# Fitting a minibinder to a LytTR family protein

How does a small protein grip a surface where greasy side chains, exposed backbone and scattered charges lie together? It must bury nonpolar groups without stranding polar ones away from water. The target here is a LytTR family transcriptional regulator DNA-binding domain-containing protein from Brevibacillus.

Target: MPSFPVVDRKNNCIVYLDTKDVLLVKFARDGNIIFAEGNNQYREFHVLDDWSLFLKPEGFEWIDRGNIVNMNKIESQKNQYVFFNPPYNIKENQVYSTVSRTYINKVTEILRNKK

Starting binder, 66 residues: IKRVKFDPEAFKDLEKWMDEMFKRFYKEFGSSGGPSPEDRKKIKRFMKRIRKFFRKIFREIEEDEE

All structures and binding effects below are computed, not measured. Each mutant is compared with the template, the best design so far, and every change is made in the binder.

## F54H

Problem: Binder Phe54, in the second helix, rests against target Pro5, Val7 and Ile14. What does F54H do?

Solution: Predicted affinity falls, and no reliable binding pose emerges. Histidine is probably too polar for this greasy patch.

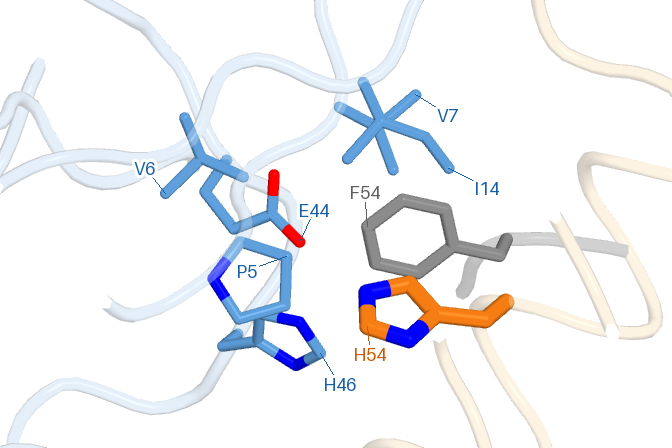
F54H near target Pro5, Val7 and Ile14, with the old side chain gray, the new one orange and target residues blue. Here and below, any dashes link polar atoms that lie close in one sampled model; the description keeps to bonds found in a majority of the models.

## F54Y

Problem: How does F54Y fare on the same patch?

Solution: Predicted affinity rises, making this mutant the template. Tyr54 touches only target Val7, while binder Val4 and Ala10 gain packing against target Ile14. Binder Leu14 and Trp17 lose hydrogen bonds, so the contacts alone do not explain the improvement.

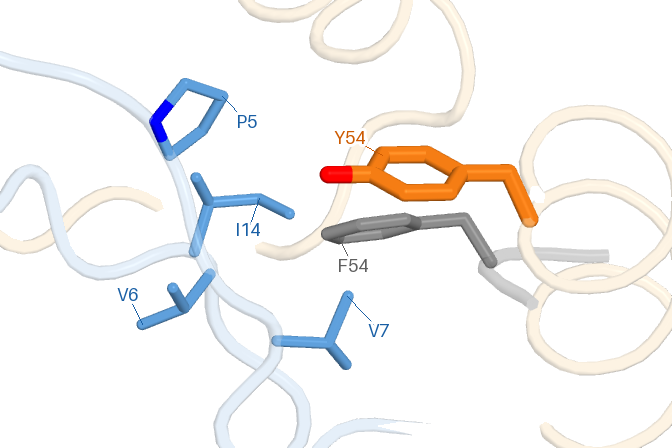
F54Y near target Pro5, Val7 and Ile14.

## K48R

Problem: Binder Lys48, in the second helix, has no lasting target contact. Does K48R matter?

Solution: The mutant is inferior by the score. Arginine finds no partner either. Binder Val4 and Ala10 leave target Ile14, but how this change would cause that is unclear.

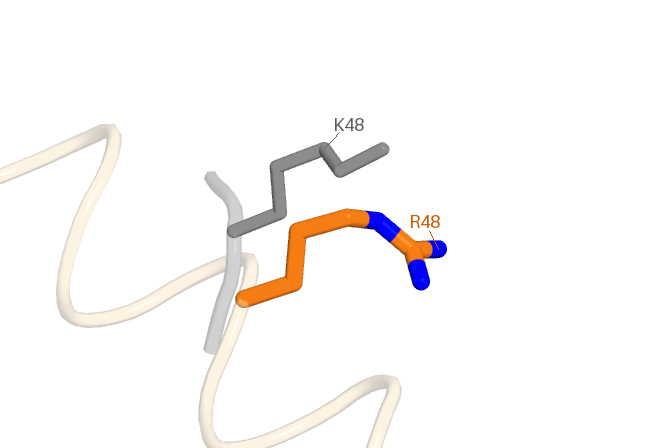
K48R, with no target residue close enough to draw.

## F6Y, A10L and R49F

Problem: Binder Phe6, in a loop, touches target Val7 and Ile14 and shares a backbone hydrogen bond with Asn12. Binder Ala10 meets target Ile14 from the first helix, and binder Arg49 grazes target Val47 and Asp50. What follows from F6Y, A10L and R49F together?

Solution: Predicted affinity falls sharply, leaving no trustworthy pose. Crowding around target Ile14 is plausible, but no single change can be blamed.

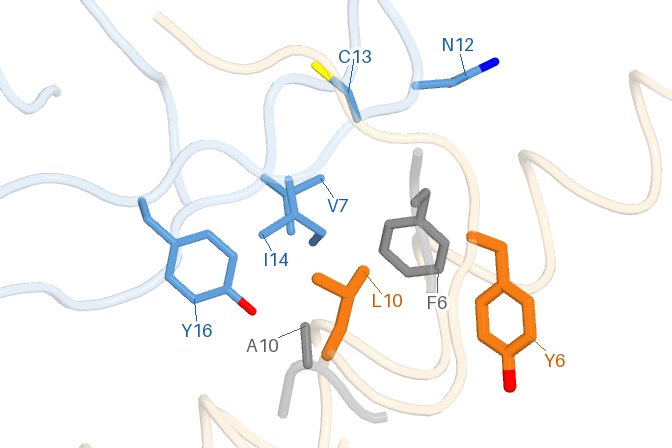
F6Y and A10L near target Val7, Asn12 and Ile14, with the mutant laid onto the template's pose.

## W17F

Problem: Binder Trp17, in the first helix, contacts target Met1, Phe4, Thr19, Trp51, Phe54 and Leu55. What is the effect of W17F?

Solution: Predicted affinity holds about level, and the template keeps tryptophan. Phe17 touches target Pro2, Ser3, Phe4, Thr19 and Leu55, while binder Leu14 reaches target Trp51. Either ring apparently covers this area adequately.

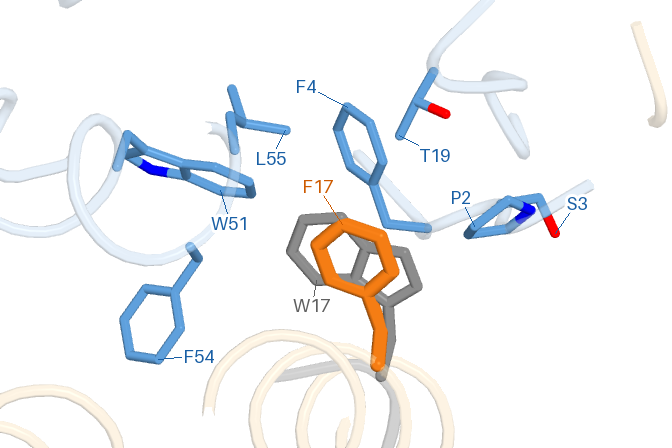
W17F among target Phe4, Thr19, Trp51 and Leu55.

## K2R, W17F and K42R

Problem: Binder Lys2 lies against target Tyr16, pairing backbones with it, while binder Lys42, in the second helix, has no steady partner. What happens when K2R and K42R accompany W17F?

Solution: The mutant is superior by the score, and all three changes enter the template. Arg2 preserves the strand contacts, Phe17 sits against target Pro2, Ser3, Phe4, Thr19 and Trp51, and Arg42 forms a salt bridge with target Asp50. That bridge may help, but neither arginine change is tested alone.

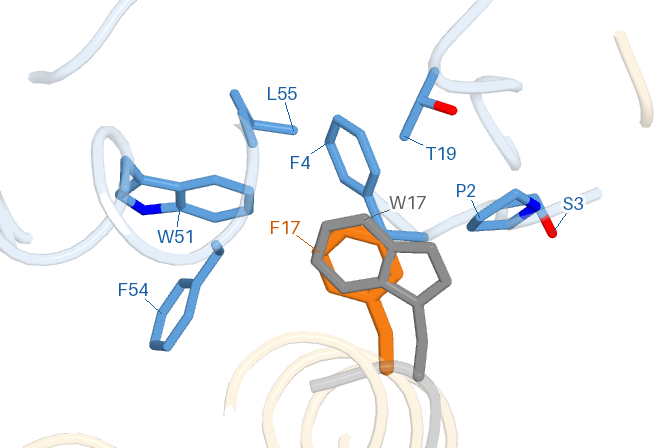
W17F near target Pro2, Phe4, Thr19 and Trp51.

## F6L

Problem: Binder Phe6 covers target Val7 and Ile14 and bonds to the backbone of Asn12. How does F6L compare?

Solution: Predicted affinity falls steeply. Leu6 keeps the hydrogen bond and touches target Asn12, Cys13 and Ile14, but misses Val7. Binder Val4 and Ala10 also lose target Ile14. The flat phenyl ring probably organizes this cluster as leucine cannot.

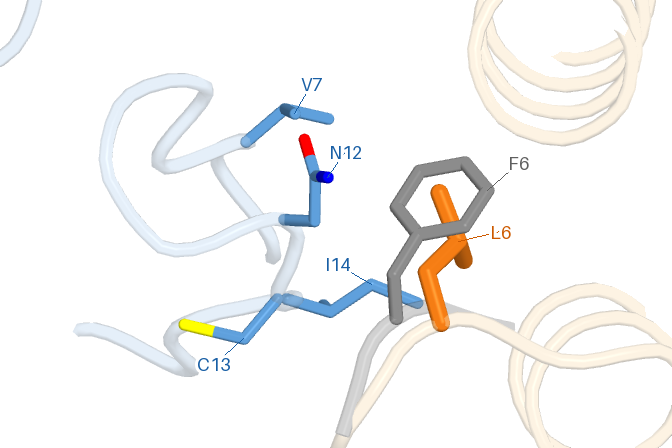
F6L near target Val7, Asn12, Cys13 and Ile14.

## Y54W

Problem: In the current template, binder Tyr54 touches target Val7 and Ile14. What does Y54W bring?

Solution: By the score, this mutant is inferior. Trp54 adds target Pro5, but binder Phe6 loses its backbone bond to target Asn12, and binder Leu14 and Phe17 leave target Trp51. The larger ring may displace its neighbors.

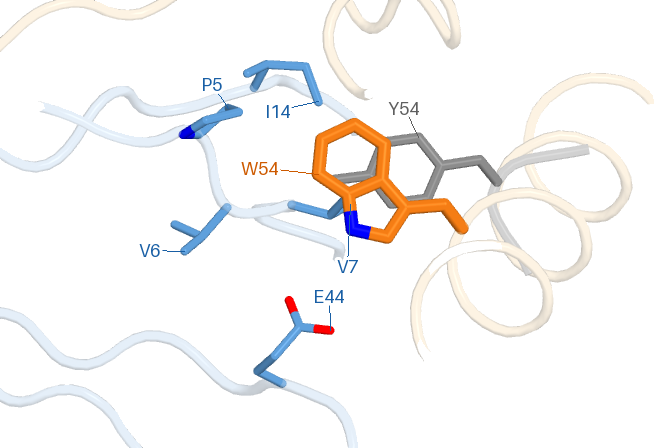
Y54W near target Pro5, Val7 and Ile14.

## D13L

Problem: Binder Asp13, in the first helix, touches target Pro5 and Tyr16 and hydrogen-bonds to the latter. What results from D13L?

Solution: There is a large fall in predicted affinity. Leu13 makes no lasting target contact, and the backbone bond from binder Phe6 to target Asn12 disappears. Aspartate likely positions the helix through a hydrogen bond that leucine's side chain cannot form.

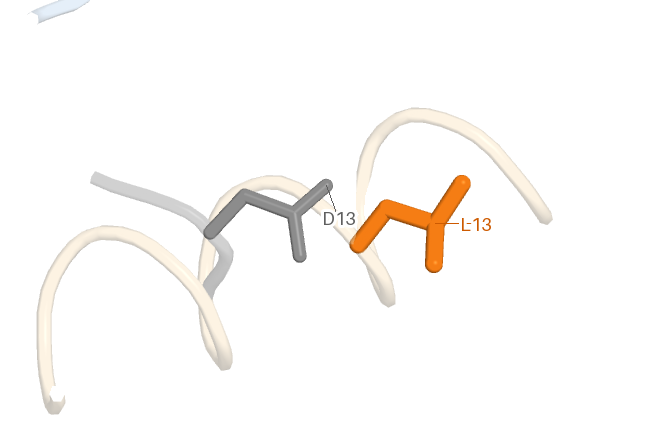
D13L, with the template laid onto the mutant's pose and no target residue close enough to draw.

## L14K, R49Y and E60A

Problem: Binder Leu14, in the first helix, contacts target Pro5 and Trp51. In the second, binder Arg49 brushes target His46 and Val47, and binder Glu60 forms a salt bridge with target Arg9. How do L14K, R49Y and E60A fare?

Solution: The mutant is far inferior by the score and has no dependable pose. Placing charge in a greasy site and removing a salt bridge could both hurt, though their effects cannot be separated.

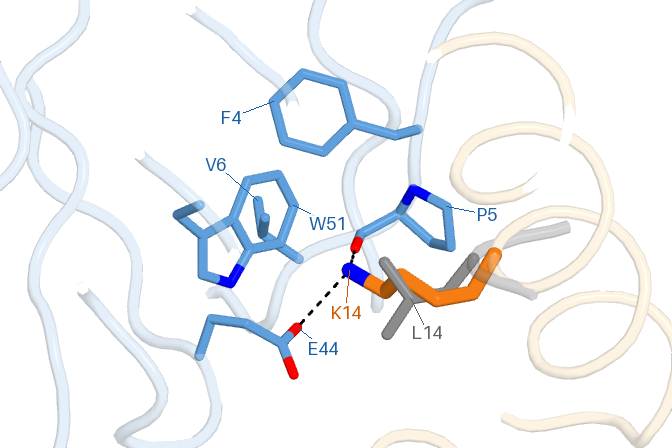
L14K near target Phe4, Pro5 and Trp51.

## F25R

Problem: Binder Phe25, in the first helix, lies across target Leu53, Lys56 and Pro57. What does F25R do?

Solution: Predicted affinity falls. Arg25 retains only target Leu53, and binder Met21 and Phe29 lose target Pro57. Arginine probably covers this surface poorly and may be repelled by target Lys56.

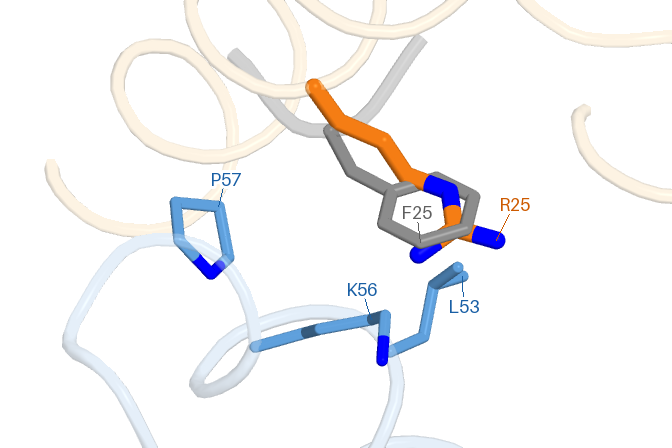
F25R near target Leu53, Lys56 and Pro57.

## E28L, I57E and I61L

Problem: Binder Glu28, in the first helix, skims target Pro57. In the second, binder Ile57 touches target Val7 and Arg9, and binder Ile61 meets target Asn12. What comes of E28L, I57E and I61L?

Solution: Predicted affinity falls a long way, and the pose shifts. Glu57 forms a salt bridge with target Arg9 while still touching Val7, Leu61 keeps target Asn12, and Leu28 only grazes the surface. Binder Val4 and Ala10 lose target Ile14, and binder Phe6 loses target Val7. The bridge seemingly cannot offset the lost packing, though the responsible change is unknown.

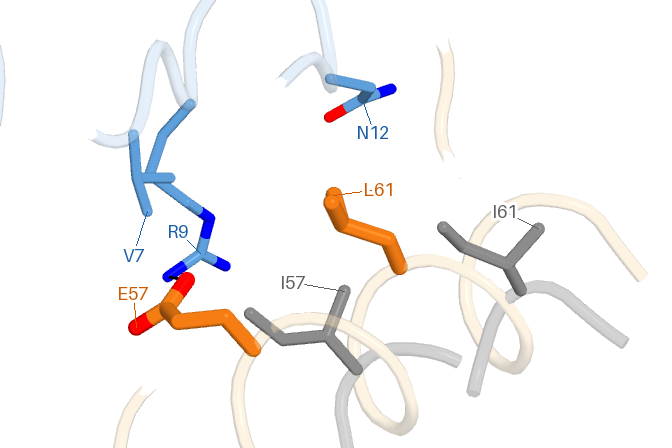
I57E and I61L near target Val7, Arg9 and Asn12.

## I43E

Problem: Binder Ile43, in the second helix, rests on target Asp50 and Phe54. How does I43E perform?

Solution: It is inferior by the score. Glu43 has no steady target contact, plausibly because its charge is repelled by target Asp50 and suits the neighboring aromatic ring poorly.

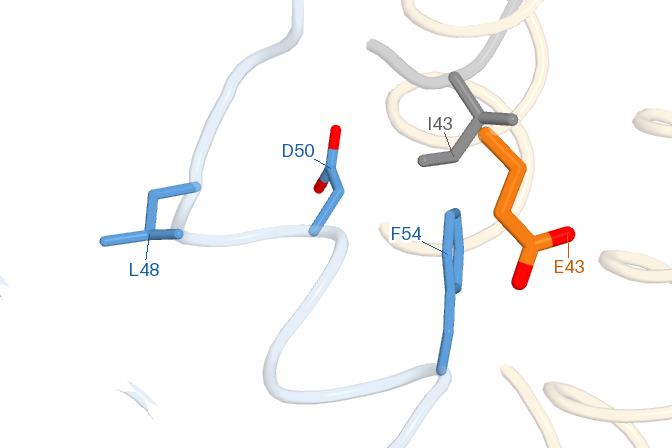
I43E near target Leu48, Asp50 and Phe54.

## K5S, L14I and F25A

Problem: Binder Lys5, in the strand, lightly touches target Asn12, Cys13 and Ile14. Binder Leu14 meets target Pro5 and Trp51, and binder Phe25 covers target Leu53, Lys56 and Pro57. What do K5S, L14I and F25A yield?

Solution: Predicted affinity falls heavily. Ser5 and Ala25 make no stable contacts, and binder Ile14 keeps only target Pro5. Binder Tyr54 gains a hydrogen bond to target Glu44, but binder Phe6 and Arg24 lose theirs to the target backbone. Lost packing is a likely cause, with no one change singled out.

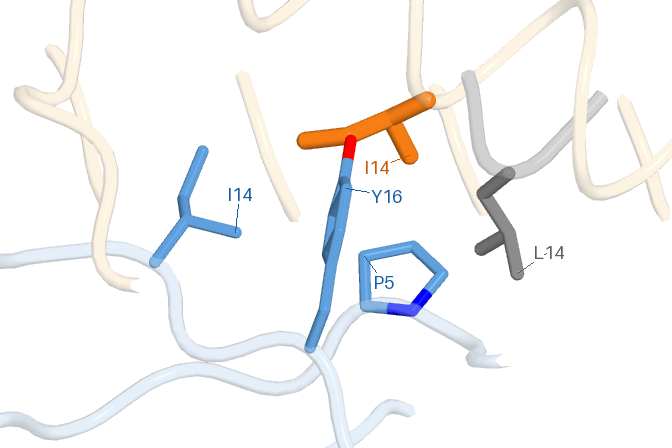
L14I near target Pro5, Ile14 and Tyr16, with the template laid onto the mutant's pose.

## R2M

Problem: Binder Arg2 pairs backbones with target Tyr16 and lies against it. What is the effect of R2M?

Solution: Predicted affinity falls, although Met2 keeps both interactions. The contacts offer no explanation; positive charge may be useful at this position.

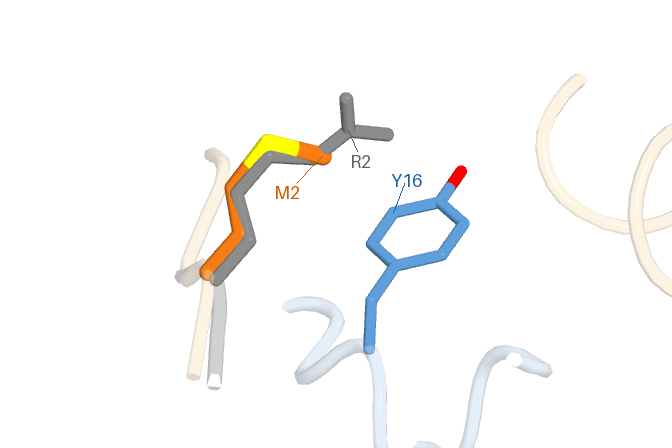
R2M beside target Tyr16.

## I1S

Problem: Binder Ile1, at the chain's tip, touches target Val15 and Leu17. How does I1S fare?

Solution: Predicted affinity rises, and the mutant becomes the template. Ser1 trades that packing for a backbone hydrogen bond to target Glu37. Binder Val4 gains target Tyr16, and binder Arg42 gains target Leu48. A small residue may let the terminus settle near the glutamate.

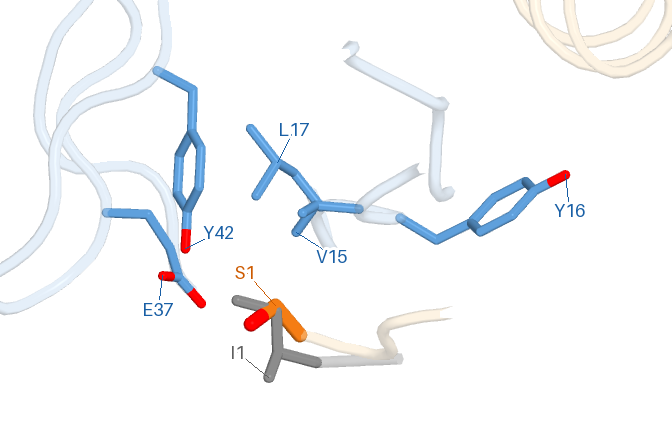
I1S near target Val15, Leu17 and Glu37.

## L14I

Problem: Binder Leu14 sits against target Pro5 and Trp51. What does L14I do by itself?

Solution: The score rates this mutant far inferior. The new isoleucine touches target Ile14 in place of both former partners, and binder Ser1 and Arg3 lose hydrogen bonds to target Glu37 and Tyr42. Isoleucine branches nearer the backbone than leucine, which probably spoils the fit despite their equal size.

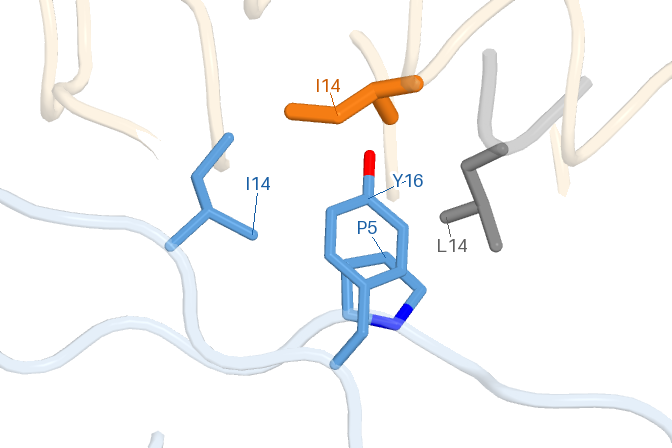
L14I alone near target Pro5, Ile14 and Tyr16, with the template laid onto the mutant's pose.

## The resulting design

The best design carries I1S, K2R, W17F, K42R and F54Y. It is far superior to the start by the score, and its interface is predicted with confidence.

Final binder: SRRVKFDPEAFKDLEKFMDEMFKRFYKEFGSSGGPSPEDRKRIKRFMKRIRKFYRKIFREIEEDEE

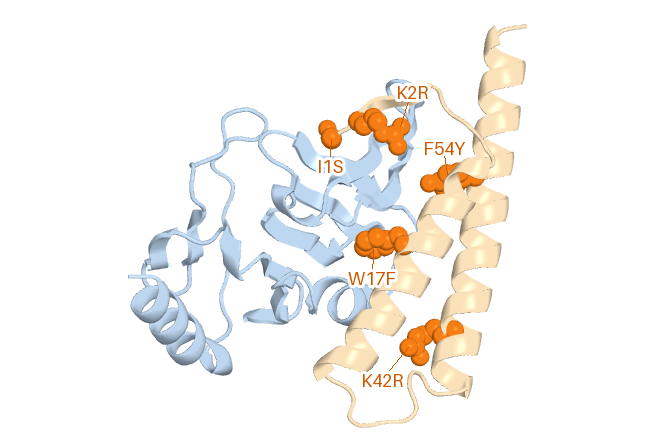
The final complex, with the target pale blue, the binder pale orange and side chains that differ from the start as orange spheres.

## What this target wants

The predictions favor a binder strand and loop whose positions 2, 4 and 6 pair backbones with target Tyr16, Ile14 and Asn12. Serine is preferred to isoleucine at binder position 1, and arginine to methionine at 2.

Over the target's greasy patches, shape appears decisive. The models favor binder Phe6 and Tyr54 on target Val7 and Ile14, binder Leu14 on target Pro5 and Trp51, and binder Phe25 by target Leu53 and Lys56. Either phenylalanine or tryptophan serves at binder position 17.

Among polar contacts, binder Asp13 bonding to target Tyr16 has the clearest support. The final model also has salt bridges from binder Arg3, Arg24, Arg42 and Glu60 to target Asp8, Glu58, Asp50 and Arg9 respectively, though none is tested in isolation.

In the binder, the predictions disfavor leucine at 6 or 13, isoleucine at 14, histidine or tryptophan at 54, and arginine at 48. They also argue against replacing the hydrophobic side chains at 25 and 43 with charged ones.